Biochemist: The surface this antibody Fv covers is a patch of strand and loop on a Cupin 2 conserved barrel domain-containing protein from Rhodospirillales.

The target sequence is: MSVQAYHQSLETKGYDAPVEKTWTPHRLNDTHTHDVDLYLYILDGEMTVSGPGYSTVCRPGDTIEVPGSQDHVEQVGDQGVRFLVATRPAGA

The starting antibody is: VH: QVQLQESGPGLVAPSQSLSITCTVSGFSLAGSFVNWVRQPPGKGLEWLGMIFIDGETNYNSALKSRLSISKDNSKSQVFLKMNSLHTDDTARYYCARNRNNGLDYWGQGTTLTVSS VL: DIVLTQSPASLSASVGETVTITCRASGNIEDILAWYQQKQGKSPQLLVYSASNLADGVPSRFSGSGSGTQYSLKINSLQPEDFGSYYCQHSNGLSNTFGGGTKLEIK

Folding the sequences together gives this model.
Amino acid sequence: MSVQAYHQSLETKGYDAPVEKTWTPHRLNDTHTHDVDLYLYILDGEMTVSGPGYSTVCRPGDTIEVPGSQDHVEQVGDQGVRFLVATRPAGA
Amino acid sequence: QVQLQESGPGLVAPSQSLSITCTVSGFSLAGSFVNWVRQPPGKGLEWLGMIFIDGETNYNSALKSRLSISKDNSKSQVFLKMNSLHTDDTARYYCARNRNNGLDYWGQGTTLTVSS
Amino acid sequence: DIVLTQSPASLSASVGETVTITCRASGNIEDILAWYQQKQGKSPQLLVYSASNLADGVPSRFSGSGSGTQYSLKINSLQPEDFGSYYCQHSNGLSNTFGGGTKLEIK
């Protein structure tokens, strides 16, 4: 997906304006939840997002949505990751 | 109610091996990270290692050659093994669950004394 | 490897005072810092995760702050039950370490 298509989809999906984040190589965000739904777009590097019954490797141009109540893990790859993240109220 | 409980031998001679079992309840071990931490008498906390959700392990580099962590998800048990014990390994040994990159639940710990 | 330098190593304070304990990291830890309280003869208990998030059941007189390499735990209006040892910890999957601890004694 292009970054323009991601930005266009934010309004349709009810997400707020995204913020850019950069996480260092090998960072592990262990099992956690968020109070909000997350919608990510990978700009650079790689990150694996895992939850019950799934593990998805996200690379530049990939998107992933994570429901607010879902336990998940984020594992950053060897080159770090740079990404956009937008949020909306859980269950929206 | 999340609980962790360590069980170990109490007293061991130098050069022998330690085996400690952490039994967990109230959460799924298959979906959780578990850490081992020790505390020598009157001293601070020392991280020993962790076992990942997928069974991979990471160890304190200073102790790595002597440590082994494994688990049995069906028994809700995590295992710590340490070889070639010395008196400096005398400590209270804890297992703890990791969430949000913090140890949110700890066992009561079990004391190991290494003495001739 | 990340090294956490915790200060002071010990301190004494009176009930009702405000105290601050600091934890300095040898490199940027991206707010991945936890604080623990350990009362004499007990297991450690989580106070703060992710630098500033209060764990469930922890009194609001505790607060964590900081970013990058500098982090603090603040205890407002110190109570008799707050004495004991305090530890910071960083754990990001690659680096796992505790600070040296701070012993808080009530005057």

What lies against that patch?

Structural biologist: The heavy chain, HC, covers target Leu28, Asp30, Thr31, Asp71 and Val73. The light chain, LC, meets Thr24 and the strand from His26 to Leu28. Antibody residues carry HC or LC, the rest are the target's, and numbering is sequential along each chain. Every structure and binding effect here is inferred by computation rather than observed.

Biochemist: The starting antibody is our working design. In CDR-L3, LC Asn92 makes a backbone-to-backbone hydrogen bond with Leu28. Does LC Asn92→Ile confer improved recognition of the target?

Structural biologist: No, predicted recognition worsens. Isoleucine only grazes Thr24 and Arg27, and the bond to Leu28 disappears. A side chain that branches close to the backbone may shift this loop.

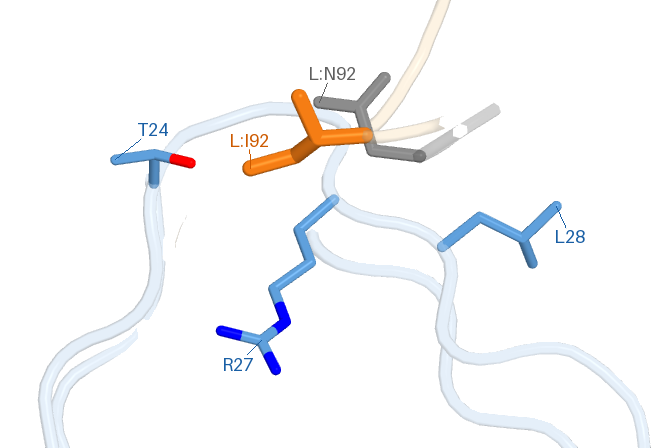
LC Asn92→Ile near target Thr24, Arg27 and Leu28, with the old side chain gray, the new one orange and target residues blue. In every panel, a dashed line is a polar contact in that particular model; the text goes by what most predictions agree on, which may be fewer bonds.

Biochemist: Tell me whether LC Asn92→Thr, at the same partner of Leu28, affects binding.

Structural biologist: It seems to: modelled binding weakens. Threonine keeps no stable contact with the target. It is polar, but branched like isoleucine, and the lost Leu28 bond is again the likely cost.

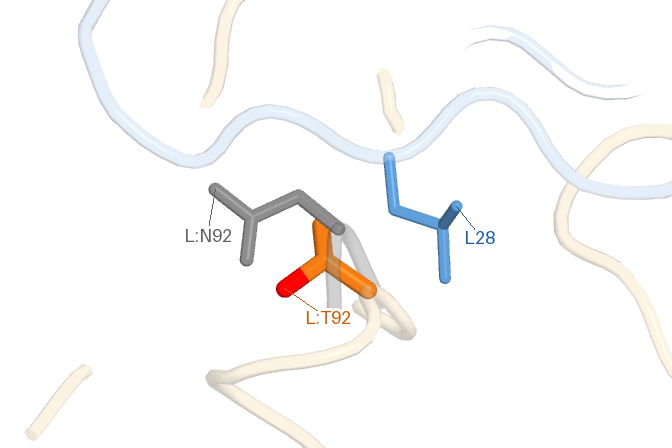
LC Asn92→Thr beside target Leu28.

Biochemist: In CDR-H3, the backbone of HC Asn100 hydrogen-bonds to Asp30 and to the backbone of Thr31. Should I expect HC Asn100→Ser to leave binding intact, or change it?

Structural biologist: Expect a change, much for the worse. The antibody can no longer be placed reliably on the target. Asparagine may support the loop shape that presents those backbone groups.

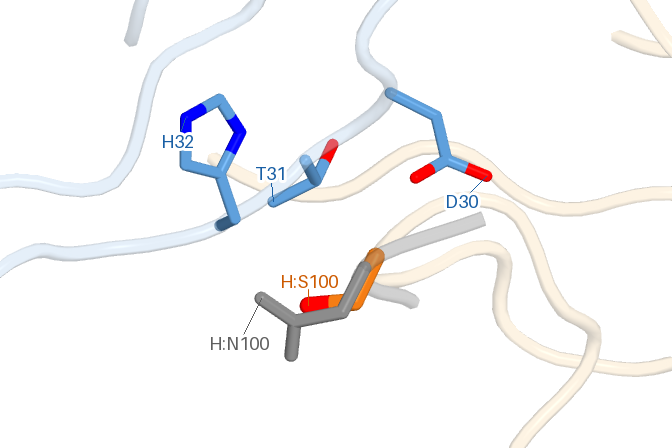
HC Asn100→Ser with target Asp30, Thr31 and His32.

Biochemist: Nearby, HC Asn98 hydrogen-bonds to Asp30 and rests against it. Would HC Asn98→Ser disrupt binding?

Structural biologist: No, it is predicted to enhance binding. Serine keeps the hydrogen bond without pressing against Asp30, so a small hydroxyl probably fits beside the carboxylate more easily. This mutant becomes the working design.

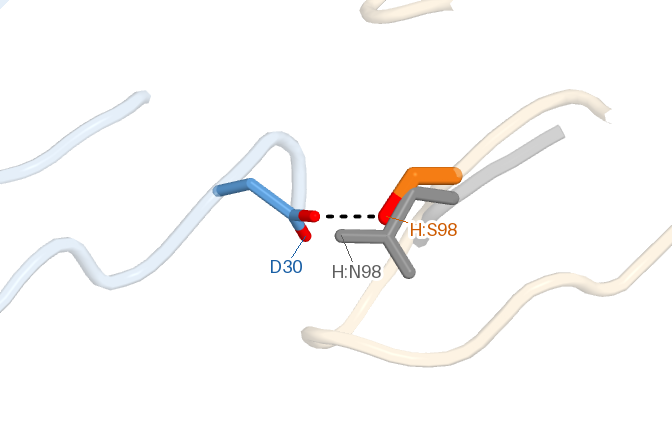
HC Asn98→Ser beside target Asp30.

Biochemist: In CDR-L1, LC Glu30 hydrogen-bonds to the side chain and backbone of Thr24, forms a salt bridge with Arg27, and lies against both. Does LC Glu30→Tyr improve recognition?

Structural biologist: No, computed recognition worsens sharply, and no dependable bound arrangement emerges. A neutral ring cannot pair with arginine's charge as a carboxylate does, which is a plausible cause.

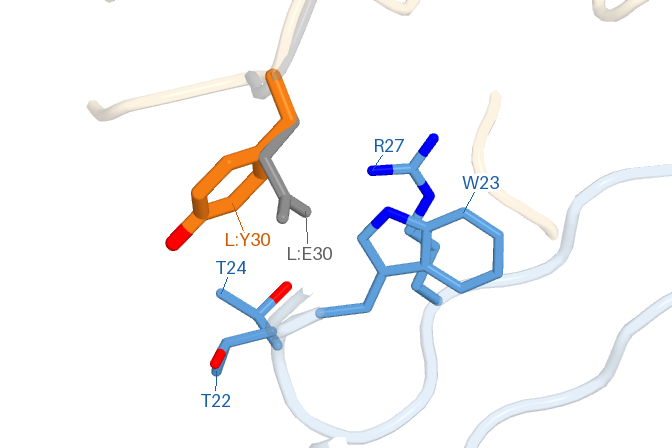
LC Glu30→Tyr laid onto the earlier design's pose, with target Thr22, Trp23, Thr24 and Arg27.

Biochemist: Back to HC Asn100 and its backbone bonds with Asp30 and Thr31. Tell me whether HC Asn100→Leu affects binding.

Structural biologist: It seems to: predicted binding weakens greatly. Yet the backbone bonds survive, and leucine adds contact with His32. The contacts don't explain the loss, though similar bulk is apparently no substitute for the amide.

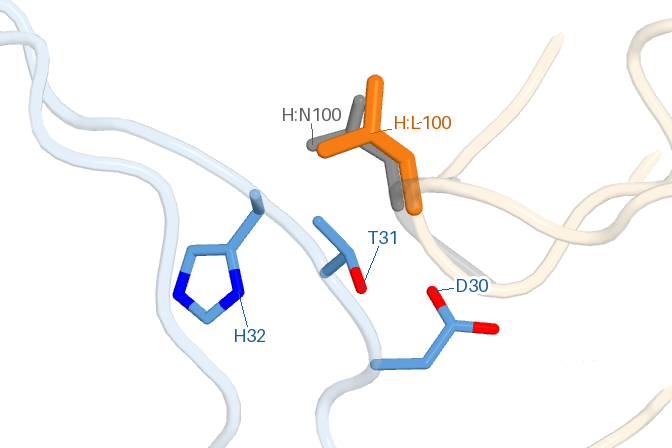
HC Asn100→Leu with target Asp30, Thr31 and His32.

Biochemist: LC Asn92 still has its backbone bond to Leu28. Should I expect LC Asn92→Tyr to preserve binding, or change it?

Structural biologist: Change it, and much for the worse in the model. Tyrosine hydrogen-bonds to Thr24, but the Leu28 bond goes and LC Glu30 stops lying against Arg27. The large ring probably unsettles its neighbours.

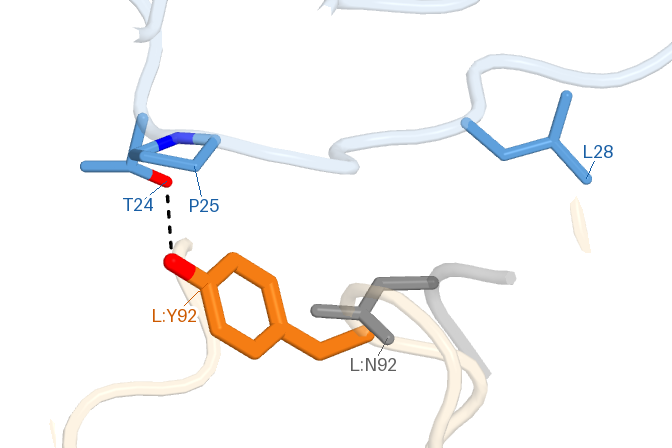
LC Asn92→Tyr with target Thr24, Pro25 and Leu28.

Biochemist: HC Asn100 meets Asp30 and Thr31 through its backbone. Would removing the side chain, with HC Asn100→Gly, disrupt binding?

Structural biologist: Yes, predicted binding is badly disrupted, although those backbone bonds remain. With serine, leucine and glycine all faring poorly, I infer that asparagine steadies the loop in a way its target contacts don't reveal.

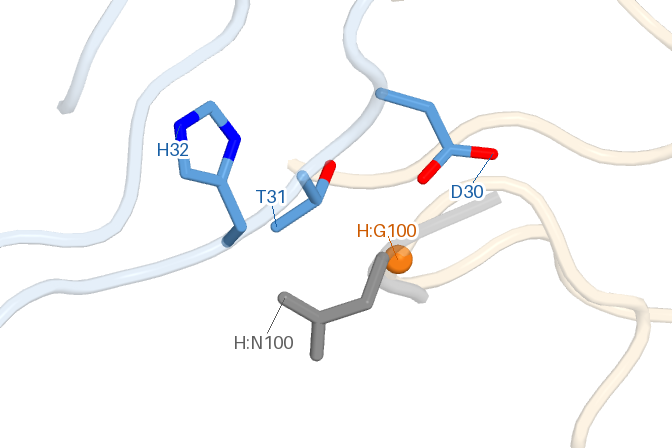
HC Asn100→Gly with target Asp30, Thr31 and His32.

Biochemist: Next door, the side chain of HC Asn101 hydrogen-bonds to the backbones of Leu28 and Asp30, while its own backbone bonds to Asp30. Does HC Asn101→His improve recognition?

Structural biologist: No, modelled recognition is far worse, and the docking becomes uncertain. An amide can donate and accept hydrogen bonds in a tight space. Histidine's larger ring probably cannot match that geometry.

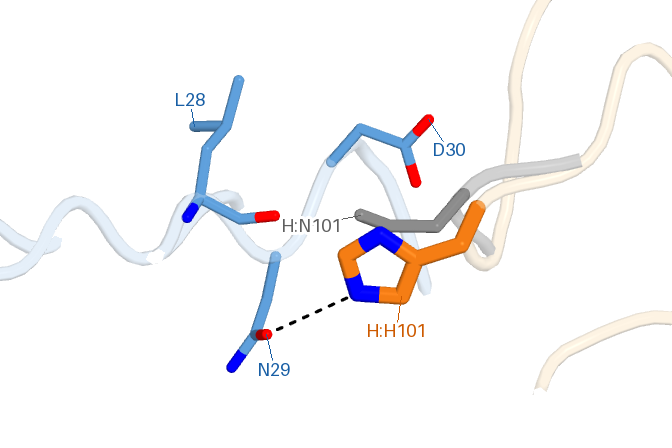
HC Asn101→His with target Leu28, Asn29 and Asp30.

Biochemist: In CDR-L3, LC Gly93 just brushes Leu28. Tell me whether LC Gly93→Ser affects binding.

Structural biologist: It seems to: predicted binding improves. Serine hydrogen-bonds to the backbone of His26 through both its hydroxyl and its own backbone, and touches Gln75. LC Asn92 gives up its bond to Leu28, but the new hold on the strand apparently outweighs that. This swap joins HC Ser98 in the working design.

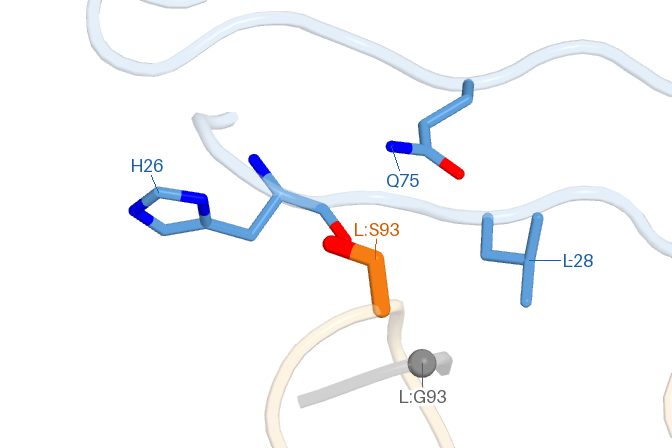
LC Gly93→Ser with target His26, Leu28 and Gln75.

Biochemist: LC Glu30 now touches Trp23 as well as holding Thr24 and Arg27. In this setting, should I expect LC Glu30→Tyr to leave binding intact, or change it?

Structural biologist: Expect a large change for the worse. Tyrosine merely leans on Thr24, without the hydrogen bonds or salt bridge. LC Ile32 loses Arg27, and LC Ser93 trades its Gln75 contact for closer contact with His26. The carboxylate seems to organize this corner of the interface.

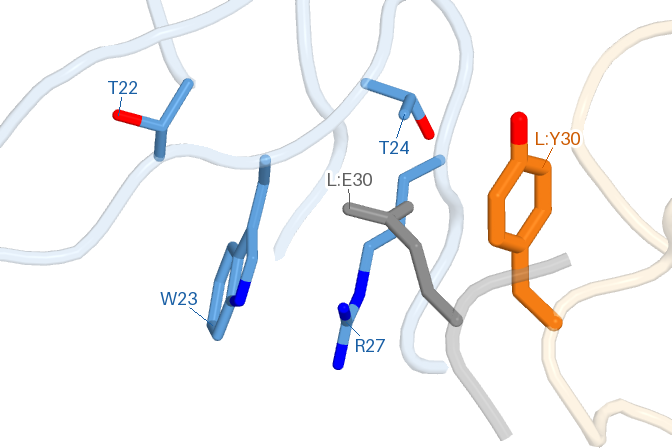
LC Glu30→Tyr with target Thr22, Trp23, Thr24 and Arg27.

Biochemist: Would HC Asn101→Phe, replacing the amide that bonds to the Leu28 and Asp30 backbones, disrupt binding?

Structural biologist: Yes, severely, by prediction, and no trustworthy complex emerges. Phenylalanine's ring cannot make those hydrogen bonds and, like histidine's, is probably too bulky here.

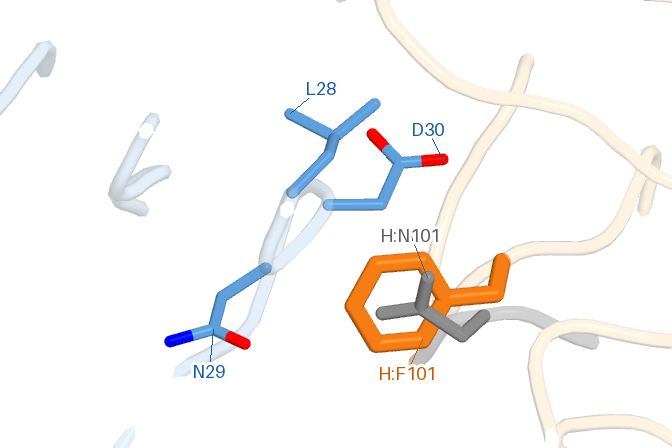
HC Asn101→Phe with target Leu28, Asn29 and Asp30.

Biochemist: In CDR-H2, HC Ile53 makes only glancing contact with Thr31 and Val73. Does HC Ile53→Pro improve recognition?

Structural biologist: Yes, computed recognition improves. Proline has no lasting contact with the target, so the contacts don't account for the gain. It may stiffen the loop in a useful shape. The working design now carries it along with both serines.

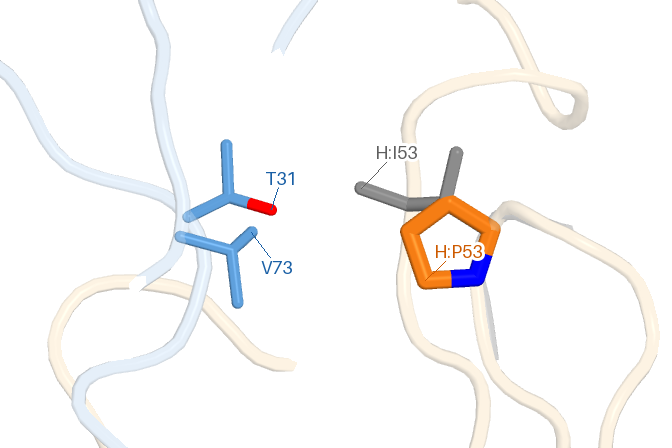
HC Ile53→Pro with target Thr31 and Val73.

Biochemist: LC Glu30 still meets Trp23, Thr24 and Arg27. Tell me whether LC Glu30→Arg affects binding.

Structural biologist: It seems to: predicted binding weakens drastically, leaving the antibody's position in doubt. A positive charge facing Arg27 would turn attraction into repulsion. Together with tyrosine, that suggests this site needs an acid.

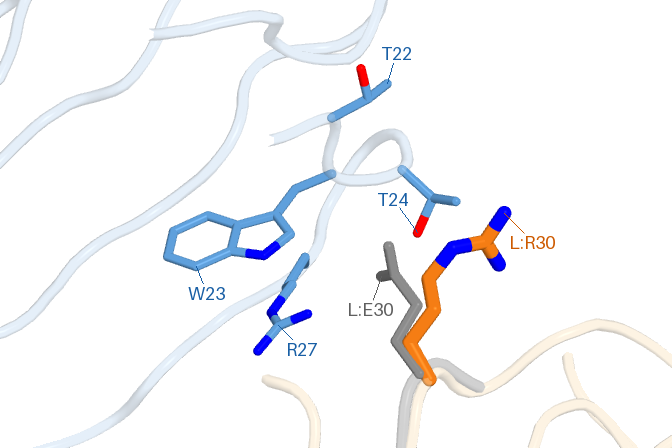
LC Glu30→Arg laid onto the earlier design's pose, with target Thr22, Trp23, Thr24 and Arg27.

Biochemist: In CDR-H1, the backbone of HC Gly31 hydrogen-bonds to target Thr31. Should I expect HC Gly31→Asp to preserve binding, or change it?

Structural biologist: Expect it to stay about the same. Aspartate keeps the backbone bond and touches target Pro52. There seems to be room, but proline offers the charge no partner. The working design keeps glycine.

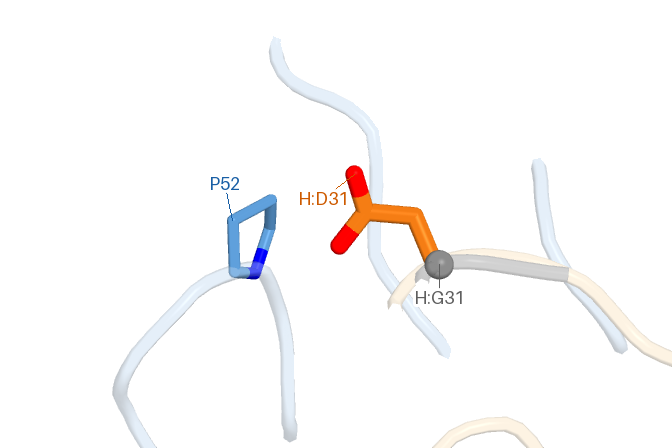
HC Gly31→Asp beside target Pro52.

Biochemist: With LC Ser93 present, LC Asn92 rests against His26. Would LC Asn92→Tyr disrupt binding now?

Structural biologist: Yes, modelled binding is disrupted. Tyrosine hydrogen-bonds to Thr24 and lies against Arg27, while HC Met50 and HC Phe52 gain contact with Leu28. But LC Ser93 loses its bonds to His26, and HC Gly31 its bond to Thr31. The ring probably shifts the antibody, adding surface contact at the expense of better-placed hydrogen bonds.

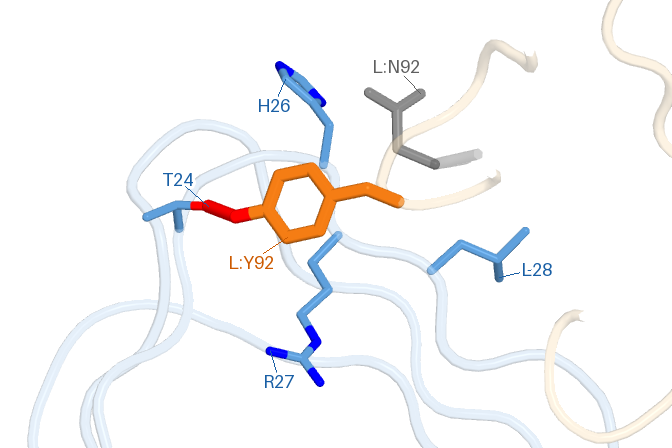
LC Asn92→Tyr with target Thr24, His26, Arg27 and Leu28.

Biochemist: HC Ser98 hydrogen-bonds to Asp30. Does HC Ser98→Tyr improve recognition?

Structural biologist: No, predicted recognition worsens. Tyrosine presses against Asp30 without the hydrogen bond. HC Arg99 gains a backbone bond to Asp30, but HC Asn101 loses its bond to Leu28. With serine ahead of both asparagine and tyrosine, space here looks limited.

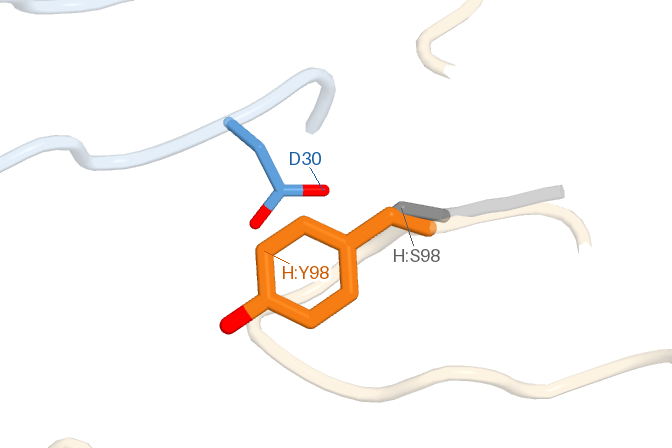
HC Ser98→Tyr beside target Asp30.

Biochemist: Tell me whether LC Asn92→Thr affects binding now that the asparagine lies against His26.

Structural biologist: It doesn't appear to, in the prediction. Threonine only skims His26 and Leu28. The same swap was costly earlier, perhaps because this position then supplied the Leu28 bond, whereas LC Ser93 now holds the strand. The working design keeps asparagine.

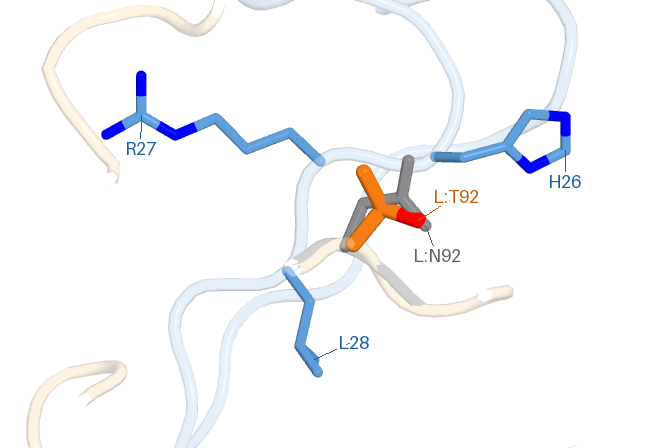
LC Asn92→Thr with target His26, Arg27 and Leu28.

Biochemist: Which design is best overall?

Structural biologist: The one carrying HC Asn98→Ser, LC Gly93→Ser and HC Ile53→Pro. It is predicted to bind far better than the starting antibody, and its interface is modelled with confidence.

Its sequence is: VH: QVQLQESGPGLVAPSQSLSITCTVSGFSLAGSFVNWVRQPPGKGLEWLGMIFPDGETNYNSALKSRLSISKDNSKSQVFLKMNSLHTDDTARYYCARSRNNGLDYWGQGTTLTVSS VL: DIVLTQSPASLSASVGETVTITCRASGNIEDILAWYQQKQGKSPQLLVYSASNLADGVPSRFSGSGSGTQYSLKINSLQPEDFGSYYCQHSNSLSNTFGGGTKLEIK

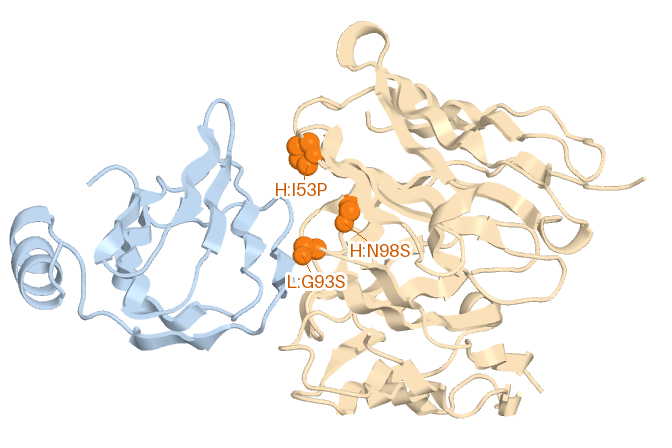
The whole final complex, with the target pale blue, the antibody pale orange and the side chains that differ from the start as orange spheres.

Biochemist: So what does this target want from a binder?

Structural biologist: The predictions favor compact polar side chains that fit its exposed backbone and charges. Around Leu28, Asp30 and Thr31, that means a small hydrogen-bond donor at HC Ser98 and the amides of HC Asn100 and HC Asn101. Thr24 and Arg27 call for an acid at LC Glu30, and the His26 backbone suits the hydroxyl of LC Ser93. HC Pro53 is favored too, possibly for loop shape.

HC Phe33 covers Leu28, Asp30 and Val73, HC Arg99 pairs with Asp71, and LC Ile32 and LC Leu94 lie against Arg27 and His26, respectively, though none of those antibody positions is varied here. HC Gly31 tolerates aspartate, and LC Asn92 tolerates threonine in the later design.

The predictions argue against replacing HC Asn100, against a neutral ring or positive charge at LC Glu30, and against aromatic rings at HC Ser98, HC Asn101 or LC Asn92. On this surface, extra contact tends not to repay the loss of a well-placed hydrogen bond.